The target is an IPT/TIG domain-containing protein from Hyphomicrobiales.

Target sequence: MHISFSPMRRDNTLAISKSGDILTINGEAFDFSGLPDGATIPAGEVPCDWIVEPVERIGGDLRLTLILPHGADPSVDVAFPTPLINPPDGPLAIPFDPPPEPMPEVQDEEPADVDG

Starting minibinder sequence: GEPLRMRIVSFRDTPNSRIYARFSAKGGRLRARAVRVDARGRRSPAVVFRRLRRKIREAAIFSYRFAAAQALNQ

Here is the predicted structure of the unmutated complex.
């Protein structure tokens, strides 16, 4: 399986895993195992908004492109994502930017004393 | 009788043409119709070799199973 990424400004997140030719996207499984070699599924024929390019089997290998969601100021790893090429089964590592840390609360520590 | 959700799959025929196979499930039968489209958009009857006919049938079965799996997810 060859998974390319198309970076796009979005508020929702992507979680993917695979088992052979079964790709699970945000908990919804899409089983491509019966797609014949040389076949292309046009974009929009798969009922999944995350799949934005045709899904194709070339030389027995499944090829597809997913939206990579990001915030307004993506890091280099998210703006220029590396495709996953023959990743192992299970959860797949995707580029992401962690959410910004909350501003530290200025909490009242038990102040030692009010002095001048 | 609902039509299949995934209804079209294409195959590369030559560097400059594709064969589009459209699928339907009518009268309890899975059917496929193929047409060749060249780079200029011209349509012609698909010359169906045995290998391509088998692949079109496999794609129709895949499309049916894929649609059935999607219905279970809803």
């Amino acid at each position: 399986m060859h998974i390319s990424f198309s970076p796009m400004r979005r508020d929702n997140t992507l979680a993917i895993s695979k088992s052979g030719d079964i790709l699970t996207i945000n908990g919804e499984a899409f089983d491509f195992s019966g797609l014949p070699d040389g076949a292309t599924i046009p974009a929009g024929e798969v009922p999944c908004d995350w799949i934005v390019e045709p899904v194709e089997r070339i030389g027995g290998d499944l090829r597809l492109t997913l939206i990579l969601p990001h915030g307004a100021d993506p890091s280099v790893d998210v703006a220029f994502p590396t495709p996953l090429i023959n990743p192992p089964d299970g959860p797949l590592a995707i580029p992401f930017d962690p959410p910004p840390e909350p501003m530290p609360e200025v909490q009242d520590e038990e102040p030692a004393d009010v002095d001048g | 009788g609902e039509p299949l959700r995934m209804r079209i799959v294409s195959f590369r025929d030559t560097p400059n043409s594709r064969i589009y196979a459209r699928f339907s499930a009518k009268g309890g039968r899975l059917r496929a119709r193929a047409v060749r489209v060249d780079a200029r958009g011209r349509r012609s009857p698909a010359v169906v070799f045995r290998r391509l006919r088998r692949k079109i049938r496999e794609a129709a079965i895949f499309s049916y199973r894929f649609a059935a799996a999607q219905a279970l997810n809803q």

All structures and binding outcomes described here are computed predictions, not measurements.

The first mutant changes binder Lys55 to Arg, and the predicted effect is detrimental. In the starting design, this helix lysine hydrogen-bonds to the backbone of target Asp37, whereas the mutant cannot be placed on the target reliably. The charge is conserved, so the bulkier end of arginine may be what fits poorly. The starting sequence remains the working design.

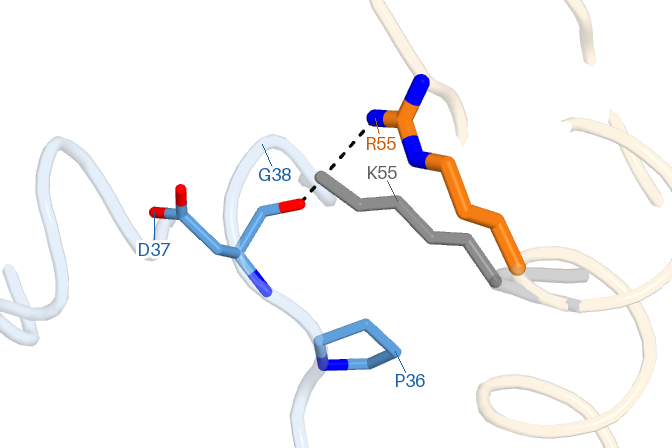
Binder Lys55 to Arg, with the old side chain in gray, the new one in orange, and target Pro36, Asp37 and Gly38 in blue. Each close-up shows one of several predicted models, with close polar atoms joined by dashes; the text counts only contacts that most of the models share.

The Met6 to Ser mutant is dropped, as it is predicted to bind far worse. Met6 lies in a binder loop and rests against target Ile41 and Glu45. With serine, no dependable binding arrangement emerges, plausibly because a short, polar side chain cannot cover the same nonpolar surface.

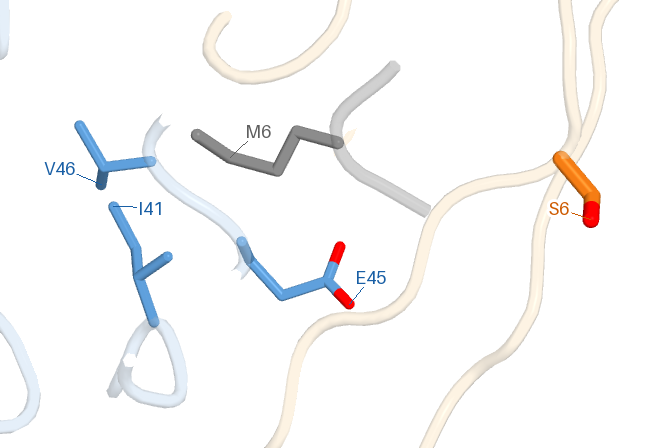
Binder Met6 to Ser, overlaid on the earlier pose, with target Ile41, Glu45 and Val46.

Ala59 to Val, compared with the working design, leaves a large predicted advantage with the working design. Ala59 sits on the binder helix against target Pro36, and the mutant's position on the target is uncertain. A branched side chain probably crowds this close approach, and valine also suits a helix less well.

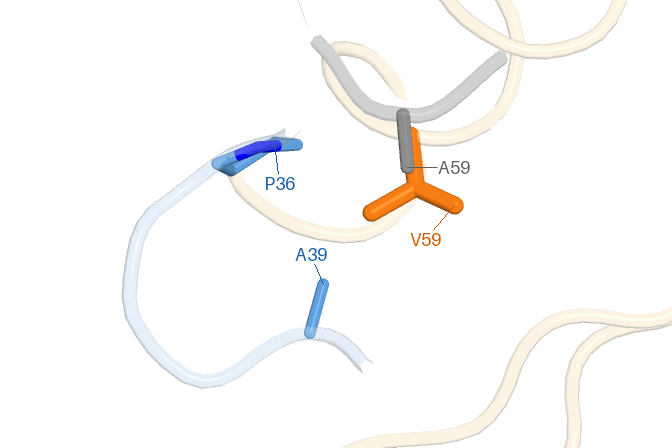
Binder Ala59 to Val, with target Pro36 and Ala39.

Arg7 to Lys together with Val9 to Asn gives a regression in predicted binding. Binder Arg7, in the loop, makes a backbone hydrogen bond with target Glu45, and Val9, on the binder's first strand, touches target Ala39. The mutant yields no trustworthy complex. A polar asparagine may suit the alanine contact poorly, but the two swaps cannot be judged separately.

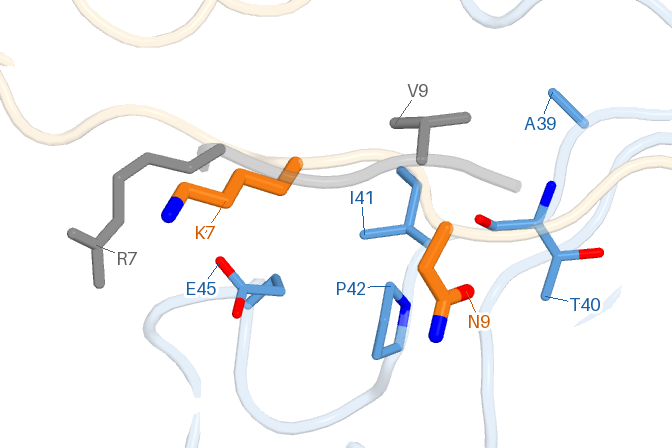
Binder Arg7 to Lys and Val9 to Asn, with target Ala39, Thr40, Ile41, Pro42 and Glu45.

For Ala59 to Gly, the computed verdict is strongly detrimental. Glycine removes the methyl group that meets target Pro36 and may loosen the binder helix, and the model no longer settles on a binding mode. With both a larger and a smaller residue faring badly, alanine appears closely matched to the space.

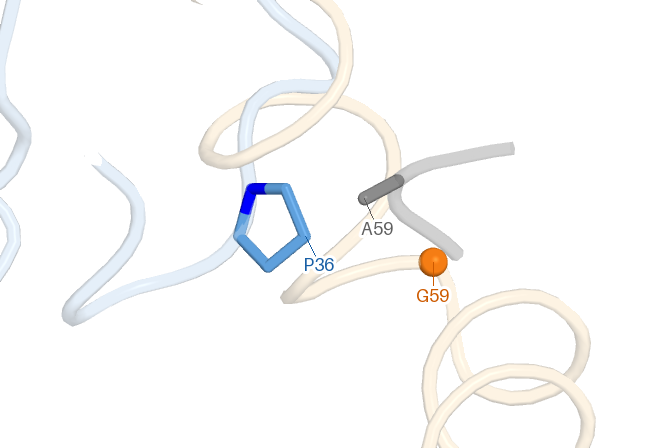
Binder Ala59 to Gly, overlaid on the earlier pose, with target Pro36.

The mutant combining Arg7 to Pro and Asn73 to Gln is kept, with far better predicted binding. Binder Pro7 lies against target Glu45 in place of the old backbone hydrogen bond. Near the end of the binder helix, Gln73 retains the hydrogen bond to the backbone of target Ala29 and also packs against that residue. Elsewhere, binder Ile8 reaches target Pro42 and binder Phe66 reaches target Pro47, while binder Val9 leaves target Ala39. A stiffer loop and the longer reach of glutamine could each contribute, and both swaps enter the working design.

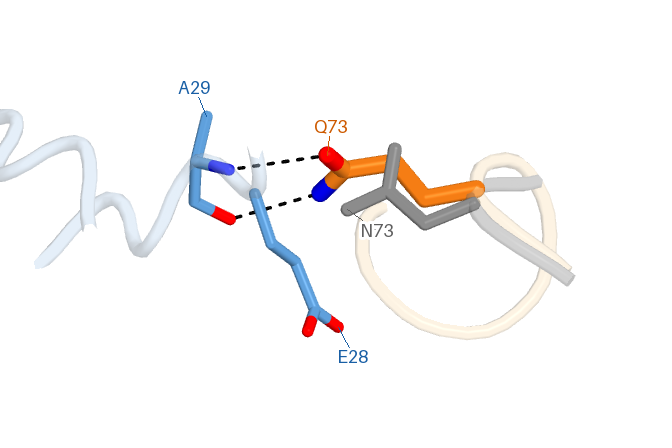
Binder Asn73 to Gln, with target Glu28 and Ala29.

Pro7 to Leu, set against this working design, gives the predicted advantage to the mutant. Leucine keeps the contact with target Glu45 and extends to target Ile41, a hydrophobic pairing that may account for the gain. Binder Glu58 also comes against target Pro36, while binder Phe66 loses target Pro47. Leu7 is carried forward.

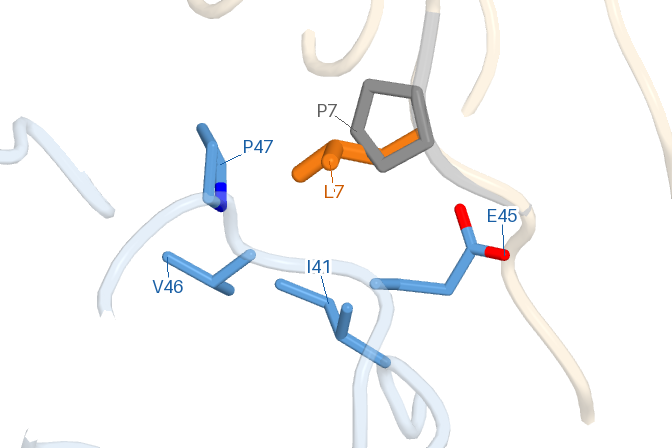
Binder Pro7 to Leu, with target Ile41, Glu45, Val46 and Pro47.

Glu2 to Pro with Phe49 to Ser is a predicted improvement on the working design. Both positions lie in binder loops, and neither touches the target consistently before or after the swaps, so the contacts do not explain the result. Both swaps are retained.

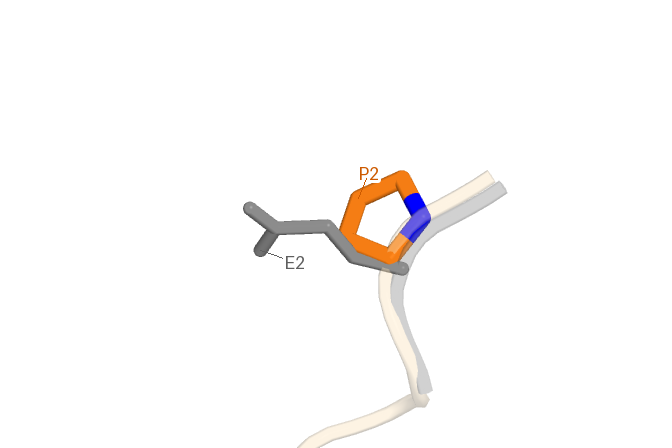
Binder Glu2 to Pro, with no target residue near enough to be drawn.

The swap of Ile8 to Thr is computed to be inconsequential. In the binder loop, Ile8 touches target Pro42 and Glu45 and makes a backbone hydrogen bond with the latter. Threonine preserves the interactions with Glu45 and gives up Pro42, which suggests that this proline contact is dispensable. The working design keeps Ile8.

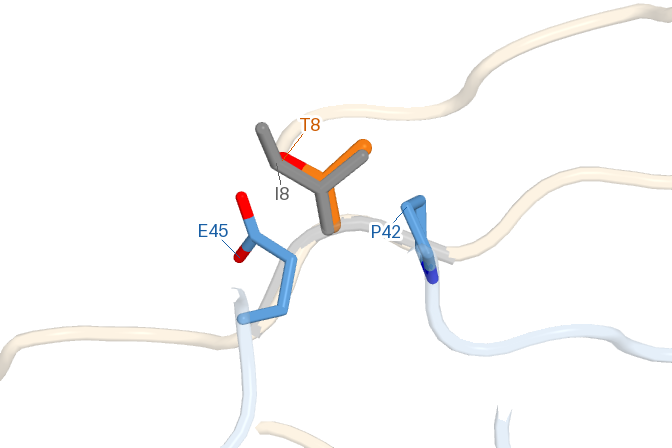
Binder Ile8 to Thr, with target Pro42 and Glu45.

The mutant carrying Leu7 to Trp and Gln73 to Lys is discarded, with much weaker predicted binding. Binder Trp7 adds target Val46 to its contacts with Ile41 and Glu45. Binder Lys73 keeps the hydrogen bond to target Ala29 but shifts its packing to target Glu28, forming a salt bridge, and binder Phe66 and Gln70 reach target Pro47. Against these gains, binder Ile8 loses target Pro42 and Glu45, including the backbone hydrogen bond. The large indole may displace the loop, although the lysine could share the blame.

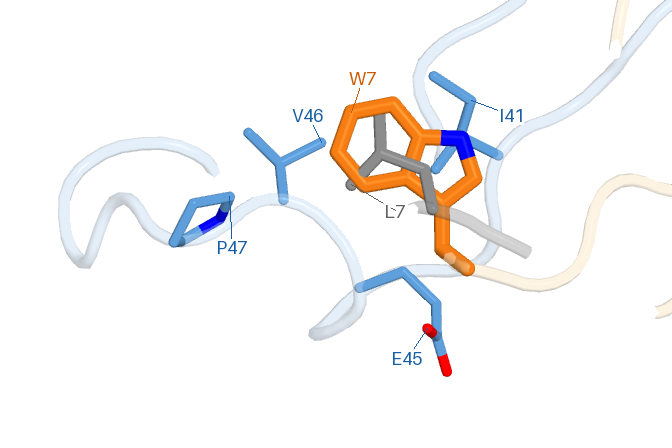
Binder Leu7 to Trp, with target Ile41, Glu45, Val46 and Pro47.

Leu7 to Val plus Arg18 to Glu, versus the working design, is roughly a tie in predicted binding. Valine still meets target Ile41 and Glu45, so a smaller aliphatic residue seems sufficient. On the binder's second strand, Glu18 gives up the hydrogen bond that arginine makes to target Thr40, while binder Phe66 gains target Val46. Unless these effects offset each other, that bond matters little. Neither swap is adopted.

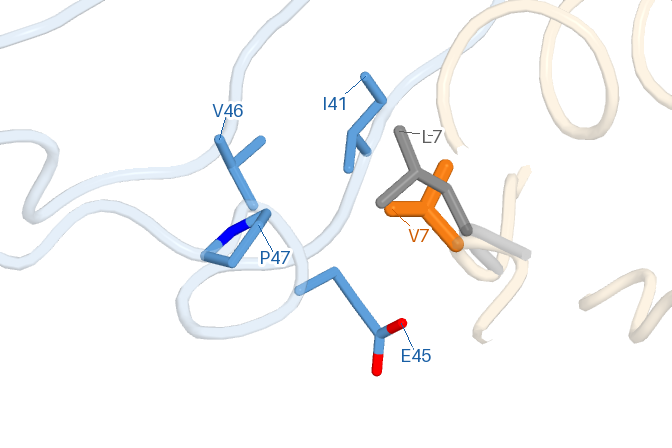
Binder Leu7 to Val, with target Ile41, Glu45, Val46 and Pro47.

Glu58 to Met with Gln70 to Ile brings essentially no change in predicted binding. These binder helix positions still lie against target Pro36 and Phe30, respectively. Isoleucine lacks glutamine's hydrogen bond to the backbone of target Ala29, and binder Gln73 stops packing there, while binder Phe66 picks up target Val46. Both sites appear to accept polar or nonpolar side chains that maintain the packing. The working design stands.

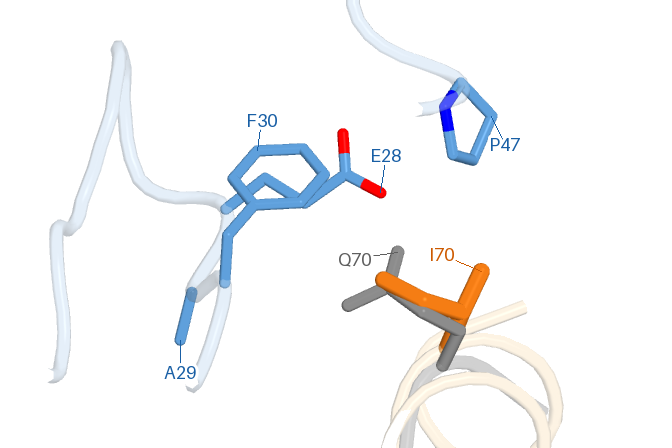
Binder Gln70 to Ile, with target Glu28, Ala29, Phe30 and Pro47.

For Val9 to Asn combined with Phe62 to Lys, the predicted verdict is severely detrimental. Binder Val9 touches target Ala39 in the working design, and Phe62 projects from the binder helix onto target Phe32, Ser33, Gly34, Leu35 and Ile41. The mutant has no reliable placement. Burying a charge in this largely nonpolar patch is likely to be costly, though the asparagine may add to the loss.

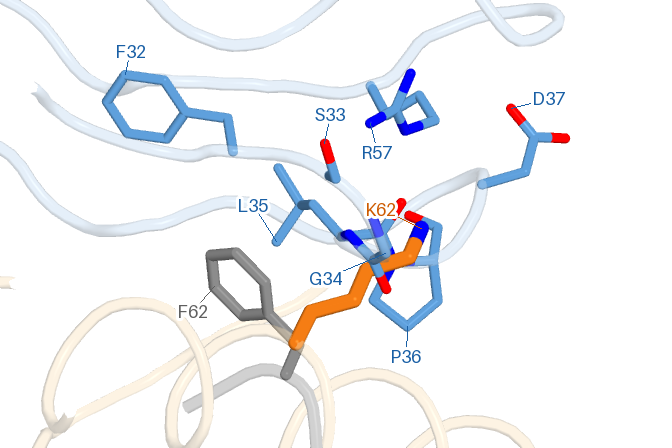
Binder Phe62 to Lys, overlaid on the earlier pose, with target residues Phe32 through Asp37 and Arg57.

The mutant with Phe62 to Leu and Phe66 to Leu is rejected, since it is expected to bind far worse. The two rings sit a turn apart on the binder helix, where Phe66 extends the covered surface across target Phe30, Asp31 and Phe32. With the leucines, the modelled complex becomes uncertain. Hydrophobicity alone seems insufficient, and the size or flat face of at least one ring probably matters.

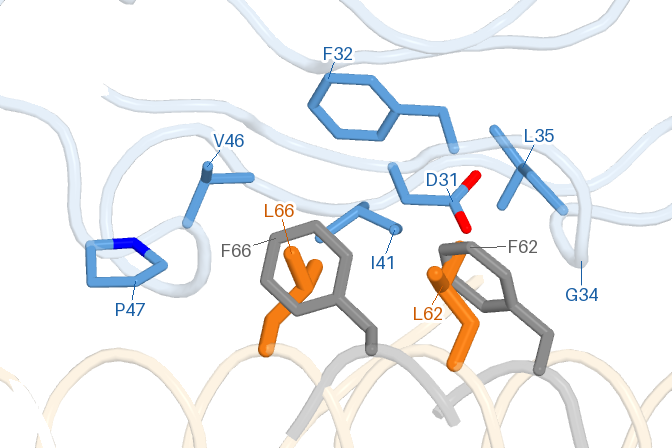
Binder Phe62 to Leu and Phe66 to Leu, with target Asp31, Phe32, Gly34, Leu35, Ile41, Val46 and Pro47.

Val9 to Ile with Gln70 to Met comes out about level with the working design in computed binding. Binder Ile9 keeps target Ala39 and adds target Ile41, while binder Met70 stays on target Phe30 without the hydrogen bond to Ala29. Binder Ile8 loses target Pro42. These differences may be minor or may cancel, and the swaps are not carried forward.

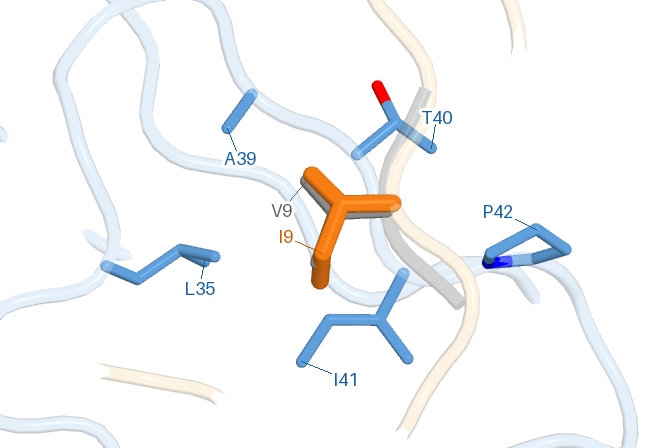
Binder Val9 to Ile, with target Leu35, Ala39, Thr40, Ile41 and Pro42.

Val9 to Leu with Phe11 to Ser is a large predicted regression from the working design. Leucine still touches target Ala39, but serine loses the hold that the ring has on target Gly38 and Ala39. The neighboring loop also rearranges: binder Leu7 and Ile8 leave target Glu45, binder Leu4 and Arg5 engage it, and the Ile8 backbone pairs with that of target Thr40. Phe11 may therefore help keep the binder strand aligned, although its effect is not separated from that of Leu9.

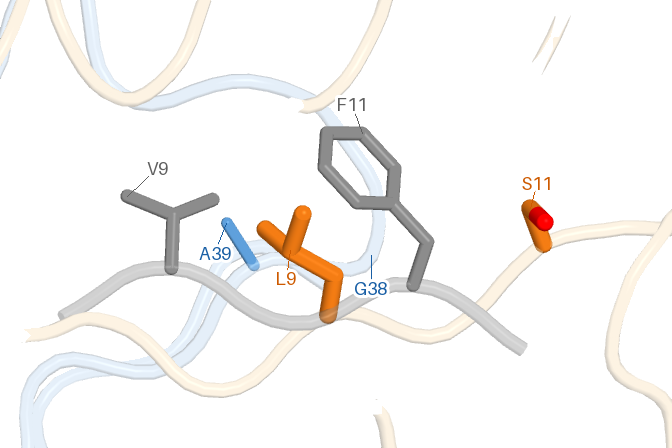
Binder Val9 to Leu and Phe11 to Ser, with the old binder overlaid on the new pose beside target Gly38 and Ala39.

Pairing Val9 to Leu with Phe66 to Leu is computed to be highly detrimental. Binder Leu9 meets target Ile41 instead of Ala39. Binder Leu66 only grazes target Phe30, Asp31 and Pro47 and no longer reaches Phe32. Binder Tyr20, Glu58 and Gln73 lose their packing against target Pro42, Pro36 and Ala29, respectively, though binder Gln70 gains target Pro47. Removing the ring plausibly loosens the interface, but Leu9 again cannot be excluded as a cause.

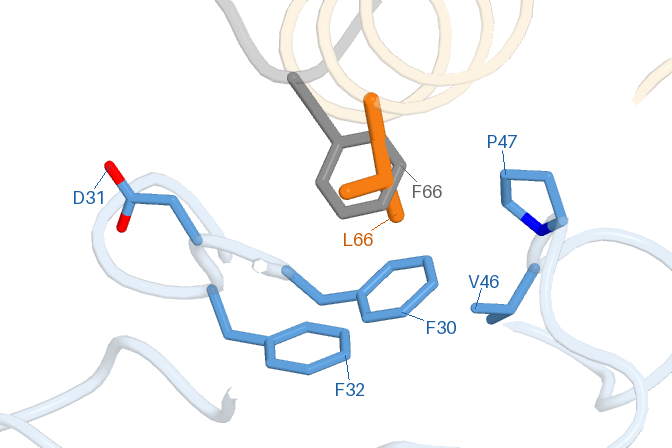
Binder Phe66 to Leu, with target Phe30, Asp31, Phe32, Val46 and Pro47.

The mutant bearing Phe62 to Asp and Gln73 to His is dropped, with far poorer predicted binding. It replaces the ring that covers the patch around target Leu35 and the amide that bonds to target Ala29, and no convincing complex results. A short carboxylate is probably a poor partner for that patch, although histidine's share of the loss is unknown.

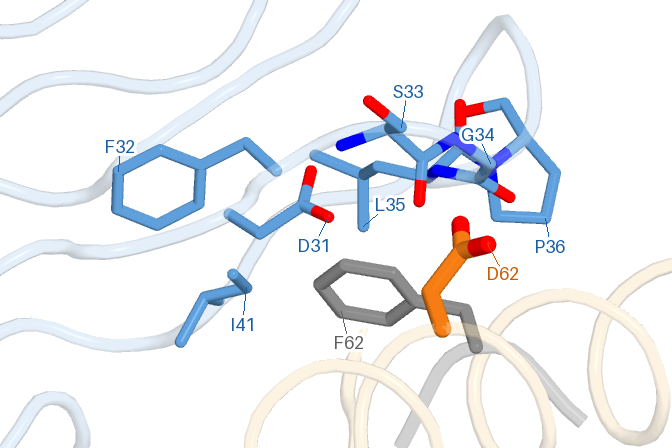
Binder Phe62 to Asp, overlaid on the earlier pose, with target residues Asp31 through Pro36 and Ile41.

Arg18 to Lys with Lys55 to Ala, against the working design, is a predicted tie. The hydrogen bonds from these positions to target Thr40 and Asp37 disappear: binder Lys18 has no lasting contact, and binder Ala55 merely brushes target Pro36. Binder Phe11 also loses target Gly38. Neither bond seems essential here, so the earlier penalty for arginine at binder position 55 may reflect its bulk or the different background sequence. The swaps are not adopted.

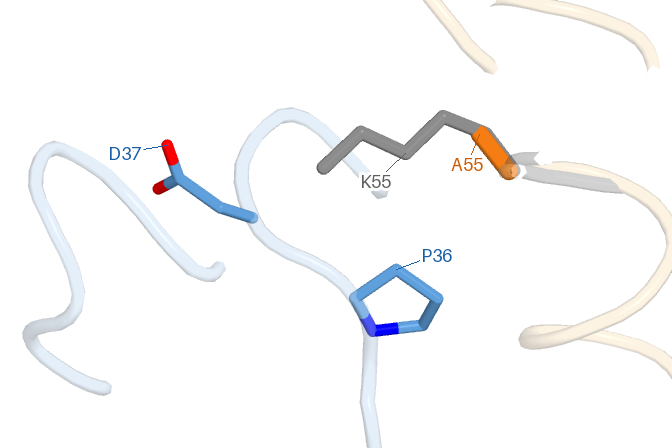
Binder Lys55 to Ala, with target Pro36 and Asp37.

The best design overall differs from the start by Glu2 to Pro, Arg7 to Leu, Phe49 to Ser and Asn73 to Gln. It is predicted to bind far better than the starting design, and its interface is modelled with confidence.

Final sequence: GPPLRMLIVSFRDTPNSRIYARFSAKGGRLRARAVRVDARGRRSPAVVSRRLRRKIREAAIFSYRFAAAQALQQ

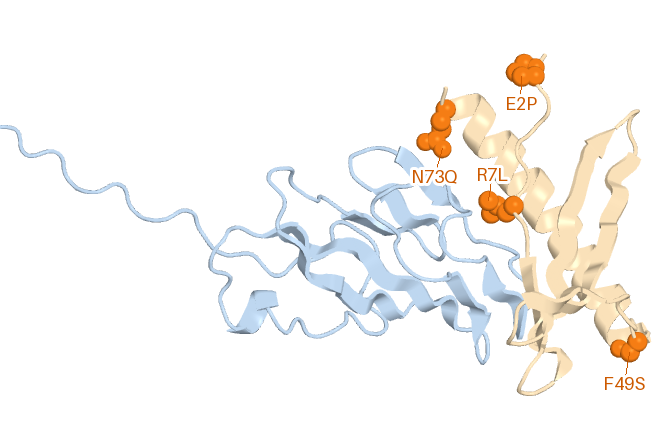
The whole final complex, with the target in pale blue, the binder in pale orange and the side chains that differ from the start as orange spheres.

Against this target, the predictions favor a binder that covers the stretch from target Ala29 to Glu45 with a helix, a strand and a loop. On the binder helix, they favor phenylalanine at positions 62 and 66, over target Phe30, Phe32, Leu35 and Ile41, although the evidence comes from paired swaps. They also favor alanine at binder position 59, against target Pro36. Binder Gln73, bonded to the backbone of target Ala29, belongs to the pair of swaps with the largest predicted gain.

On the binder strand, where Ser10 pairs backbone to backbone with target Thr40, the better designs have Phe11 and either valine or isoleucine at position 9. In the binder loop, the predictions favor a moderate aliphatic side chain at position 7, leucine or apparently valine, reaching target Ile41 and Glu45. Binder Met6 covers those residues in the starting design, where serine cannot replace it. Binder Pro2 and Ser49 help as a pair without steady target contact, while positions 8, 18, 58 and 70 tolerate the swaps tried and position 55 accepts alanine.

The predictions disfavor valine or glycine at binder position 59 and arginine at 55. With the caution due to paired swaps, they also disfavor a charge at 62, leucine in place of the helix phenylalanines, serine at 11, asparagine or leucine at 9, and tryptophan at 7. Overall, closely fitted nonpolar packing appears to count for more in predicted binding than additional side-chain hydrogen bonds or salt bridges.